# Nanobody design against a Streptomyces monooxygenase family protein

The target is an antibiotic biosynthesis monooxygenase family protein from an unclassified Streptomyces.

Target sequence: MIELADVDETSPYPKQLLEETGPVVLVNTIVAPDGKVAEVLAAWTQDSVYFKRQPGFISAQMHKGVGSSRALMNIAVWESAGHLHAALTSPEFAGAAERYPDGTVAHPHLYERLAVQGVCVG

Starting nanobody, numbered sequentially along the chain: QVQLVETGGGLVQAGGSLRLSCVASGGSLSIYNVGWFRQAPGKERDFVAGINTDGSNTYYQDSVKGRFTISRDNAKNTVYLQMNSLKPEDTAVYYCKAVDAYLGALFKGGYVWGRGTLVTVSS

The two are predicted to dock like this:
């Protein structure tokens, strides 16, 4: 089964999901057990078919780690943390932590786009 | 953590009715969104019907709309699936799933499955 580890212990992902927000960026790094990257991707793909249909979903882009890395990293955009929370708690969601190989660890965290003058737009 | 037991499965003739129950123990079902799923031999587990914590929203797979009704009685710690006009295609093991409305299905401890109850619809 997949287990979640917080990126920032002082602002854990479950609490972020309950914040009132505008658009959020989910960055989720998923580290597979040895030889299990394809299985992790298959499980994520099934979940993503469901998420694509949910209110407030904007986009997702999966990335593979360079070289022989066991990491995958999804960047997803949602209209708000509340929309993502509703999708994760829906009785329609067939997804479950046990669909992922044992030893899979994810590091999800929510971000808001930040404008930095002269560097990036928000 | 809450534990779920399904009852009410059995053998029924096509066109008949069954009522499934998902009874919770070890905690209150009132903080959970609940779904019924079914799995036919050799197939993946498919969503059938769902209900939110207070029963104000219900959800149905298209193939069961108008035939199946999900309901809940939080005082009895139970969610029901009334299945009418049953067809041989409805033959499956039926599972209830409780999803913590705070934690969600991907967190350890944020969901629980029942053990399933077999429904067989004969022609």
């Amino acid at each position: 089964m997949i287990e979640l580890a917080d990126v920032d212990e002082t602002s854990p992902y479950p609490k972020q999901l309950l914040e009132e927000t505008g658009p959020v960026v989910l960055v989720n790094t998923i580290v597979a057990p040895d030889g299990k990257v394809a299985e992790v991707l298959a499980a994520w793909t099934q979940d993503s078919v469901y998420f694509k249909r949910q209110p407030g979903f904007i986009s997702a882009q999966m990335h593979k780690g360079v070289g022989s890395s066991r990491a995958l990293m999804n960047i997803a955009v949602w209209e708000s943390a509340g929309h993502l929370h509703a999708a994760l708690t829906s009785p329609e969601f067939a997804g479950a932590a046990e669909r992922y190989p044992d030893g899979t660890v994810a590091h999800p965290h929510l971000y808001e786009r930040l404008a930095v003058q002269g560097v990036c737009v928000g | 953590q809450v534990q779920l037991v399904e009852t009410g499965g059995g053998l029924v003739q096509a066109g008949g009715s069954l009522r499934l129950s998902c009874v919770a123990s070890g905690g209150s079902l009132s903080i959970y969104n609940v779904g019924w799923f079914r799995q036919a031999p050799g197939k993946e587990r498919d969503f059938v019907a769902g209900i939110n914590t207070d029963g104000s929203n219900t959800y149905y797979q298209d193939s069961v709309k108008g035939r199946f009704t999900i309901s809940r009685d939080n005082a009895k710690n139970t969610v029901y699936l009334q299945m009418n006009s049953l067809k041989p295609e409805d033959t499956a093991v039926y599972y209830c799933k409780a999803v913590d409305a705070y934690l969600g299905a991907l967190f350890k401890g944020g969901y629980v499955w029942g053990r399933g109850t077999l429904v067989t619809v004969s022609s």

All structures and binding effects here are inferred by computation, not observed in experiments.

## CDR1 and the CDR3 flank

Step 1 is Y111S. The binder's Tyr111, in CDR3, rests against the target's Ala96, Ala97 and Glu98 and hydrogen bonds to Glu98. Probably, Y111S leaves the binder holding the target less tightly. Serine makes no lasting contact, and the binder's Ala105 lets go of the target's Leu88 and Phe93. A new salt bridge from the binder's Lys97 to Glu98 apparently cannot replace the ring's reach and packing.

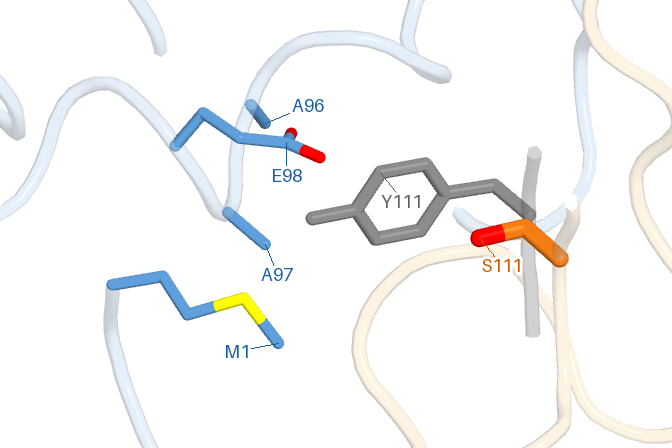
Y111S, with the old side chain in gray, the new one in orange, and the target's Met1, Ala96, Ala97 and Glu98 in blue. These views use one predicted model apiece and draw its polar contacts as dashes; some don't hold up in repeat predictions, and the text doesn't count them.

Step 2 is N33H, in CDR1. Asn33 hydrogen bonds to the backbone of the target's Thr89 and lies against Pro91. Carrying N33H, the binder is predicted to bind less well than the working design. The model cannot place the variant reliably. A bulkier ring may be unable to reproduce the amide's hydrogen bond.

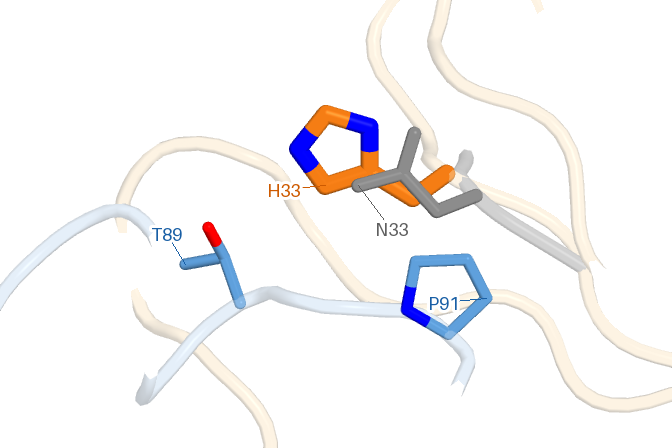
N33H beside the target's Thr89 and Pro91.

Step 3 is G35R/G104T. Gly35 in CDR1 grazes the target's Pro91, and Gly104 in CDR3 grazes Leu88 and Thr89. Modeling suggests that, with this pair, the binder loses a great deal of affinity. No trustworthy pose emerges. Either new side chain could crowd the interface, and the step does not separate them.

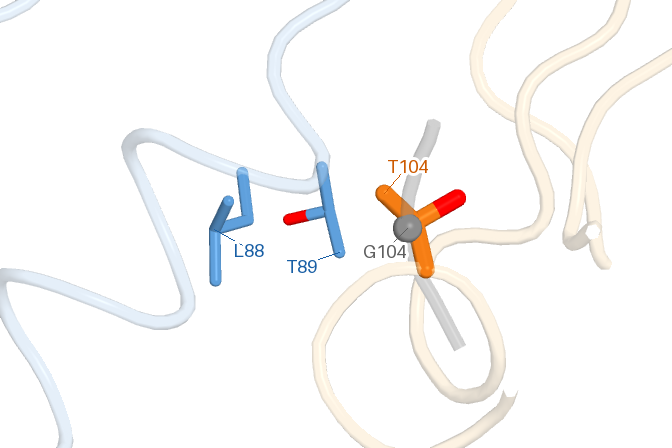
G104T near the target's Leu88 and Thr89, with the variant laid onto the working design's pose.

Step 4 is V34D, at a CDR1 position that only brushes the target's Pro91. For this variant, we'd expect weaker binding than the working design's. Aspartate brushes Pro91 too, while the binder's Leu106 loses the target's Ala96. The contacts explain little, but this position usually faces a nanobody's core, where a charge could unsettle the loop.

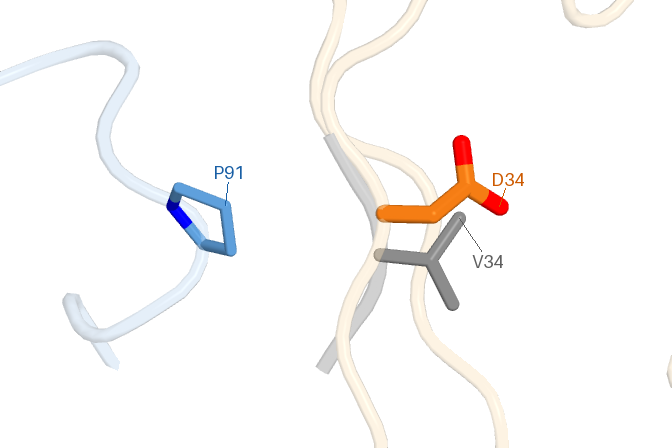
V34D near the target's Pro91.

Step 5 is N33L/Y111K, replacing the asparagine that meets the target's Thr89 and Pro91 and the tyrosine that covers Ala96 to Glu98. Once both substitutions are made, the predicted interaction is severely undermined. The binding mode becomes uncertain. Leucine has no side-chain hydrogen bond to offer and lysine has no ring, though their separate costs are unknown.

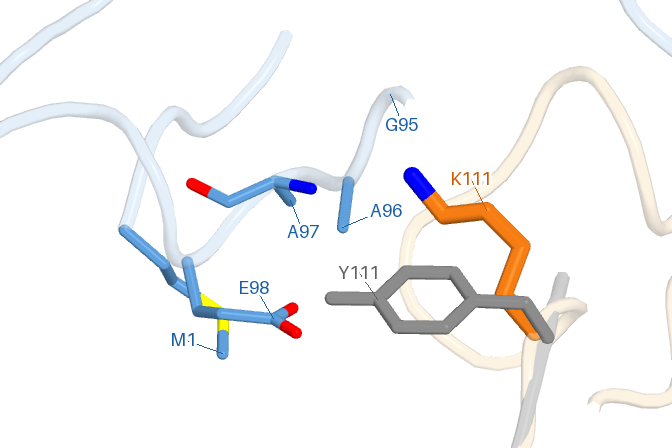
Y111K near the target's Met1 and Gly95 to Glu98, with the variant laid onto the working design's pose.

Step 6 is Y111E, again replacing the tyrosine that hydrogen bonds to the target's Glu98. Y111E probably leaves the binder much more weakly bound. The model finds no convincing complex. Losing the ring plausibly hurts every variant tried here, and glutamate may add repulsion from Glu98.

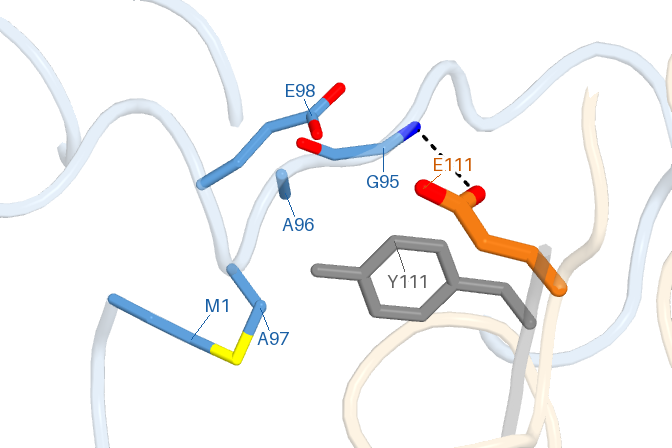
Y111E with the target's Met1 and Gly95 to Glu98.

## The middle and base of CDR3

Step 7 is L106F. The binder's Leu106 nestles among the target's Leu88, Phe93 and Ala96. With phenylalanine there, predicted binding is impaired relative to the working design. The ring meets the target's Leu4 instead, while the binder's Tyr59 loses Pro91 and its Tyr111 loses Ala97. The site seems to suit leucine's size and shape, so greater hydrophobic bulk does not help.

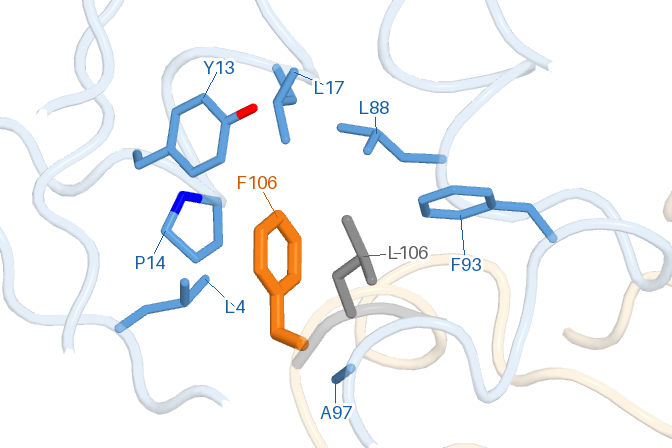
L106F among target residues including Leu4, Leu88 and Phe93.

Step 8 is K108Q. The binder's Lys108 makes only glancing contact with the target's Met1 and Glu3. Modeling suggests that the binder loses much of its affinity upon K108Q. No dependable pose is found. Attraction between lysine and Glu3 may matter, but such faint contacts do not account for so large an effect.

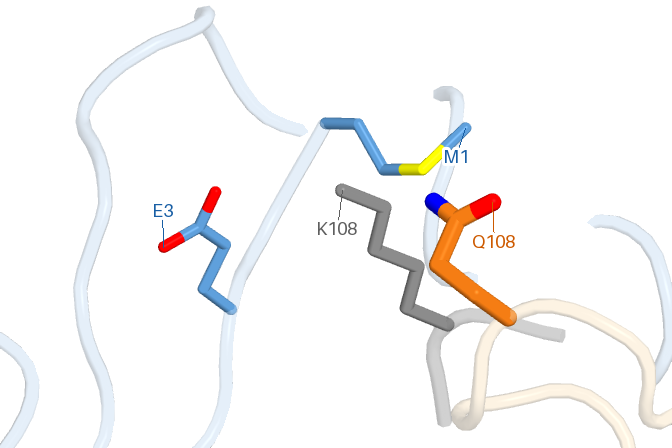
K108Q near the target's Met1 and Glu3.

Step 9 is K97R, at the base of CDR3, where lysine hydrogen bonds to the backbone of the target's Phe93 and Gly95. For K97R, we'd expect stronger binding than the working design's, and it is carried forward. Arginine keeps both bonds, and the binder's Ala105 gains a backbone hydrogen bond with the target's Ala97. The binder's Tyr111 loses Ala97, and its Trp113 loses a bond to Glu98. The broad guanidinium group may bridge the loop's carbonyls more comfortably than a single amine.

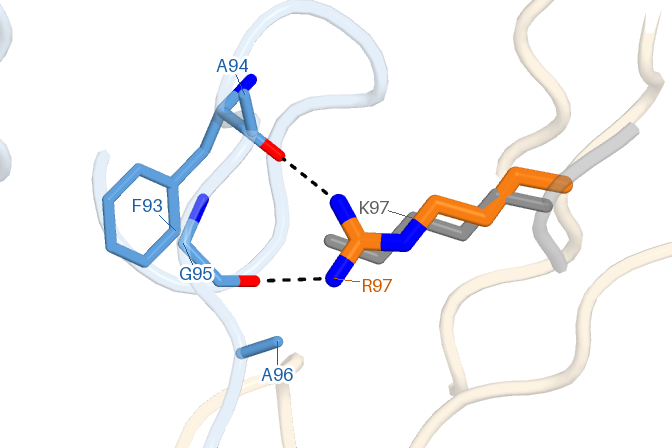
K97R against the target's Phe93 to Ala96.

## CDR2 and the CDR3 loop

Step 10 is Y59W, in CDR2, where tyrosine lies against the target's Pro91 and Glu92. Once Y59W is made, the modeled interaction is strengthened, and the substitution joins K97R in the working design. Tryptophan contacts only Pro91, and the binder's Arg97 now also rests on the target's Ala94. Proline stacks well on aromatic rings, so the larger indole likely gives it a better surface.

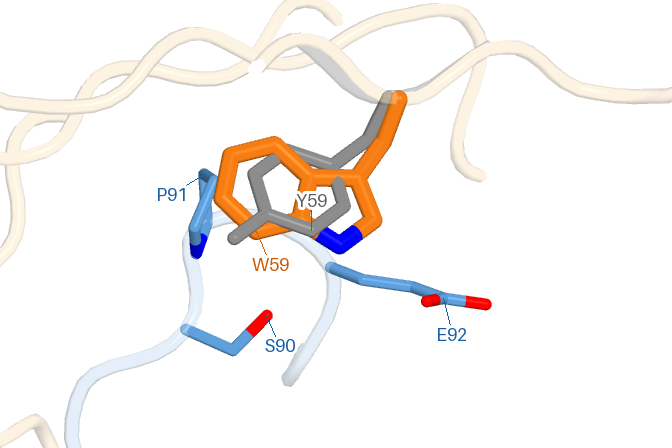
Y59W beside the target's Ser90, Pro91 and Glu92.

Step 11 is F107L. In the working design, Phe107 of CDR3 sits on the target's Leu4 and Pro14. Probably, F107L loosens the binder's hold on the target. Leucine keeps both partners, and the binder's Leu106 regains the target's Leu88, so the contacts do not explain the drop. A flat ring may simply cover this patch better.

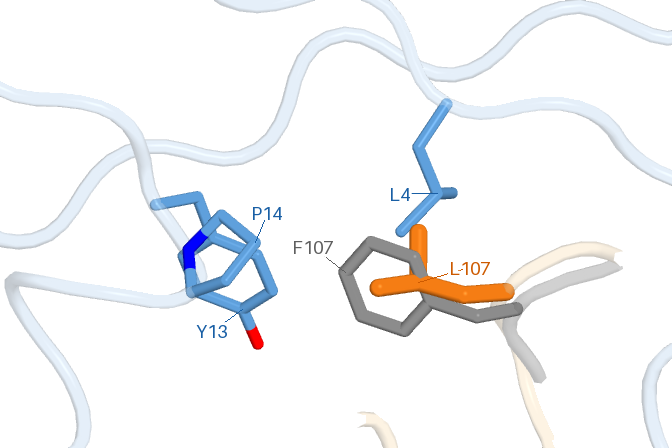
F107L with the target's Leu4, Tyr13 and Pro14.

Step 12 is L106D, replacing a leucine that now contacts the target's Phe93 and Ala96. Carrying L106D, the binder is expected to bind worse than the working design. Aspartate touches Leu88 instead, and the binder's Tyr111 gains hydrogen bonds to the backbone of the target's Ala97 and Glu98. Those bonds presumably cannot pay for putting a charge in a hydrophobic site. As with phenylalanine, leucine's contacts are lost.

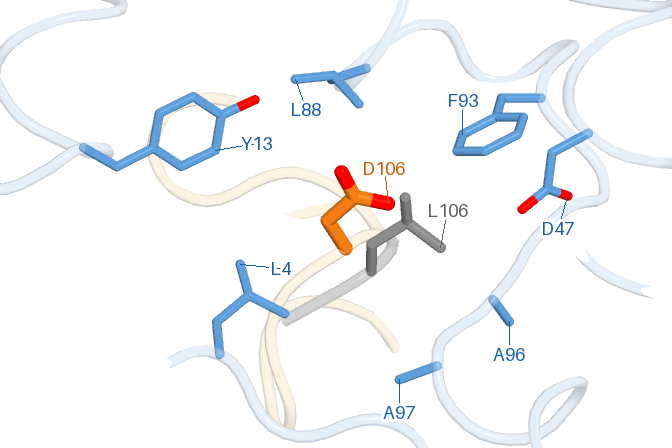
L106D among target residues including Asp47, Leu88, Phe93 and Ala96.

Step 13 is G104F, at the CDR3 glycine that skims the target's Leu88 and Thr89. Modeling suggests a large loss of affinity. The variant cannot be positioned with any certainty. There may be no room for a side chain against this helix, or the loop may need glycine's flexibility. Either reading also fits G35R/G104T.

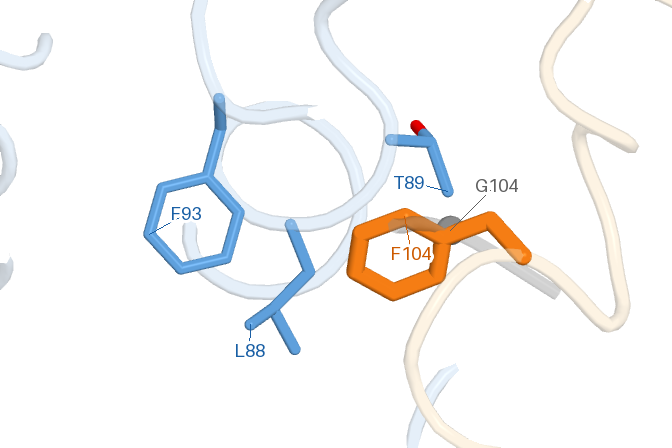
G104F with the target's Leu88, Thr89 and Phe93.

Step 14 is W59N, replacing the CDR2 tryptophan that rests on the target's Pro91. We'd expect this variant to bind more weakly than the working design. Asparagine hydrogen bonds to Glu92 but gives up the proline contact. Together with Y59W, this suggests that aromatic surface is worth more here than a polar bond.

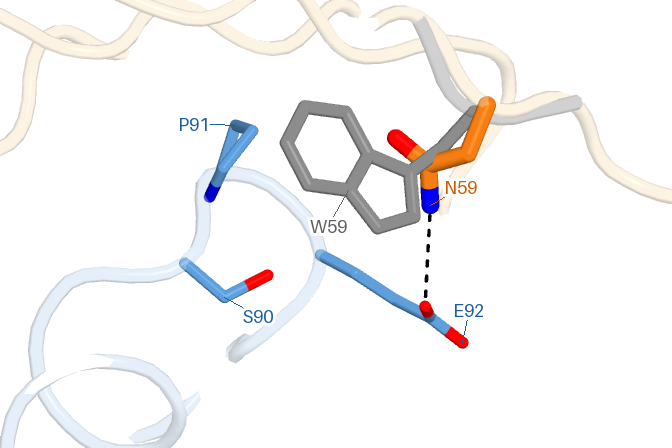
W59N beside the target's Ser90, Pro91 and Glu92.

Step 15 is Y102I/A105P, both in CDR3. Tyr102 touches the target's Leu18 and hydrogen bonds through its backbone to His85, while Ala105 leans on Phe93. With the pair in place, the predicted interaction is strengthened, and both are kept. Ile102 retains the His85 bond but not the Leu18 contact. Pro105 contacts the target's Phe93 and Gly95 and makes a backbone hydrogen bond with Ala97, as alanine did in step 9. Proline may stiffen the loop in its bound shape, but neither substitution is tested alone, so the gain belongs to the pair.

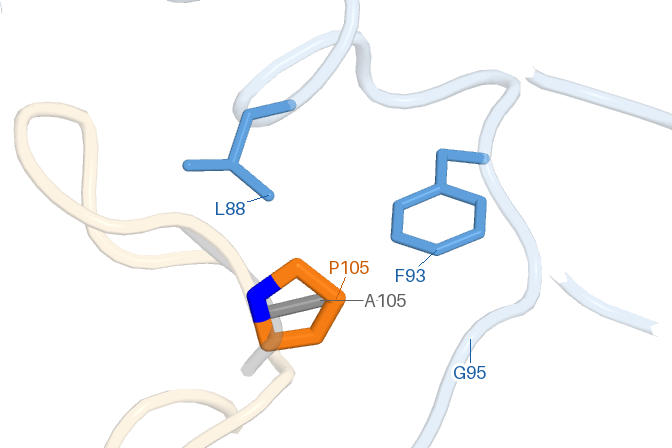
A105P with the target's Leu88, Phe93 and Gly95.

## The complete interface

The best design overall carries Y59W/K97R/Y102I/A105P. It is predicted to bind far better than the starting nanobody, and its interface is modeled with confidence.

Final sequence: QVQLVETGGGLVQAGGSLRLSCVASGGSLSIYNVGWFRQAPGKERDFVAGINTDGSNTWYQDSVKGRFTISRDNAKNTVYLQMNSLKPEDTAVYYCRAVDAILGPLFKGGYVWGRGTLVTVSS

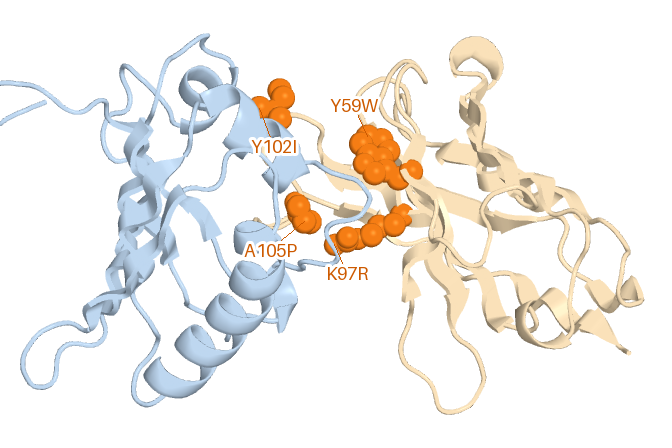
The whole final complex, with the target in pale blue, the binder in pale orange and the side chains that differ from the start as orange spheres.

## What the target wants from a binder

The interface centers on the target's His85 to Glu98, a loop and the helical residues on either side. Around its Pro91, the predictions favor aromatic surface from the binder's Trp59 and a small amide, Asn33, that bonds to the Thr89 backbone. The binder's framework residues Phe47 and Phe37, never varied, cover Pro91, Glu92 and Ala94. The exposed backbone of Phe93 and Gly95 suits a long hydrogen bond donor at binder position 97, with arginine preferred to lysine.

Further along CDR3, the predictions favor Ile102 and Pro105 together, leucine at 106 against the target's Phe93 and Ala96, and phenylalanine at 107 against Leu4. They also favor lysine at 108 beside the target's Met1, and tyrosine at 111 for both packing and a hydrogen bond to Glu98.

They disfavor adding a side chain at the binder's Gly104, placing acids at 34, 106 or 111, enlarging Leu106, neutralizing Lys108, and trading the rings at 59, 107 or 111 for nonaromatic side chains, even where a new polar contact appears in return.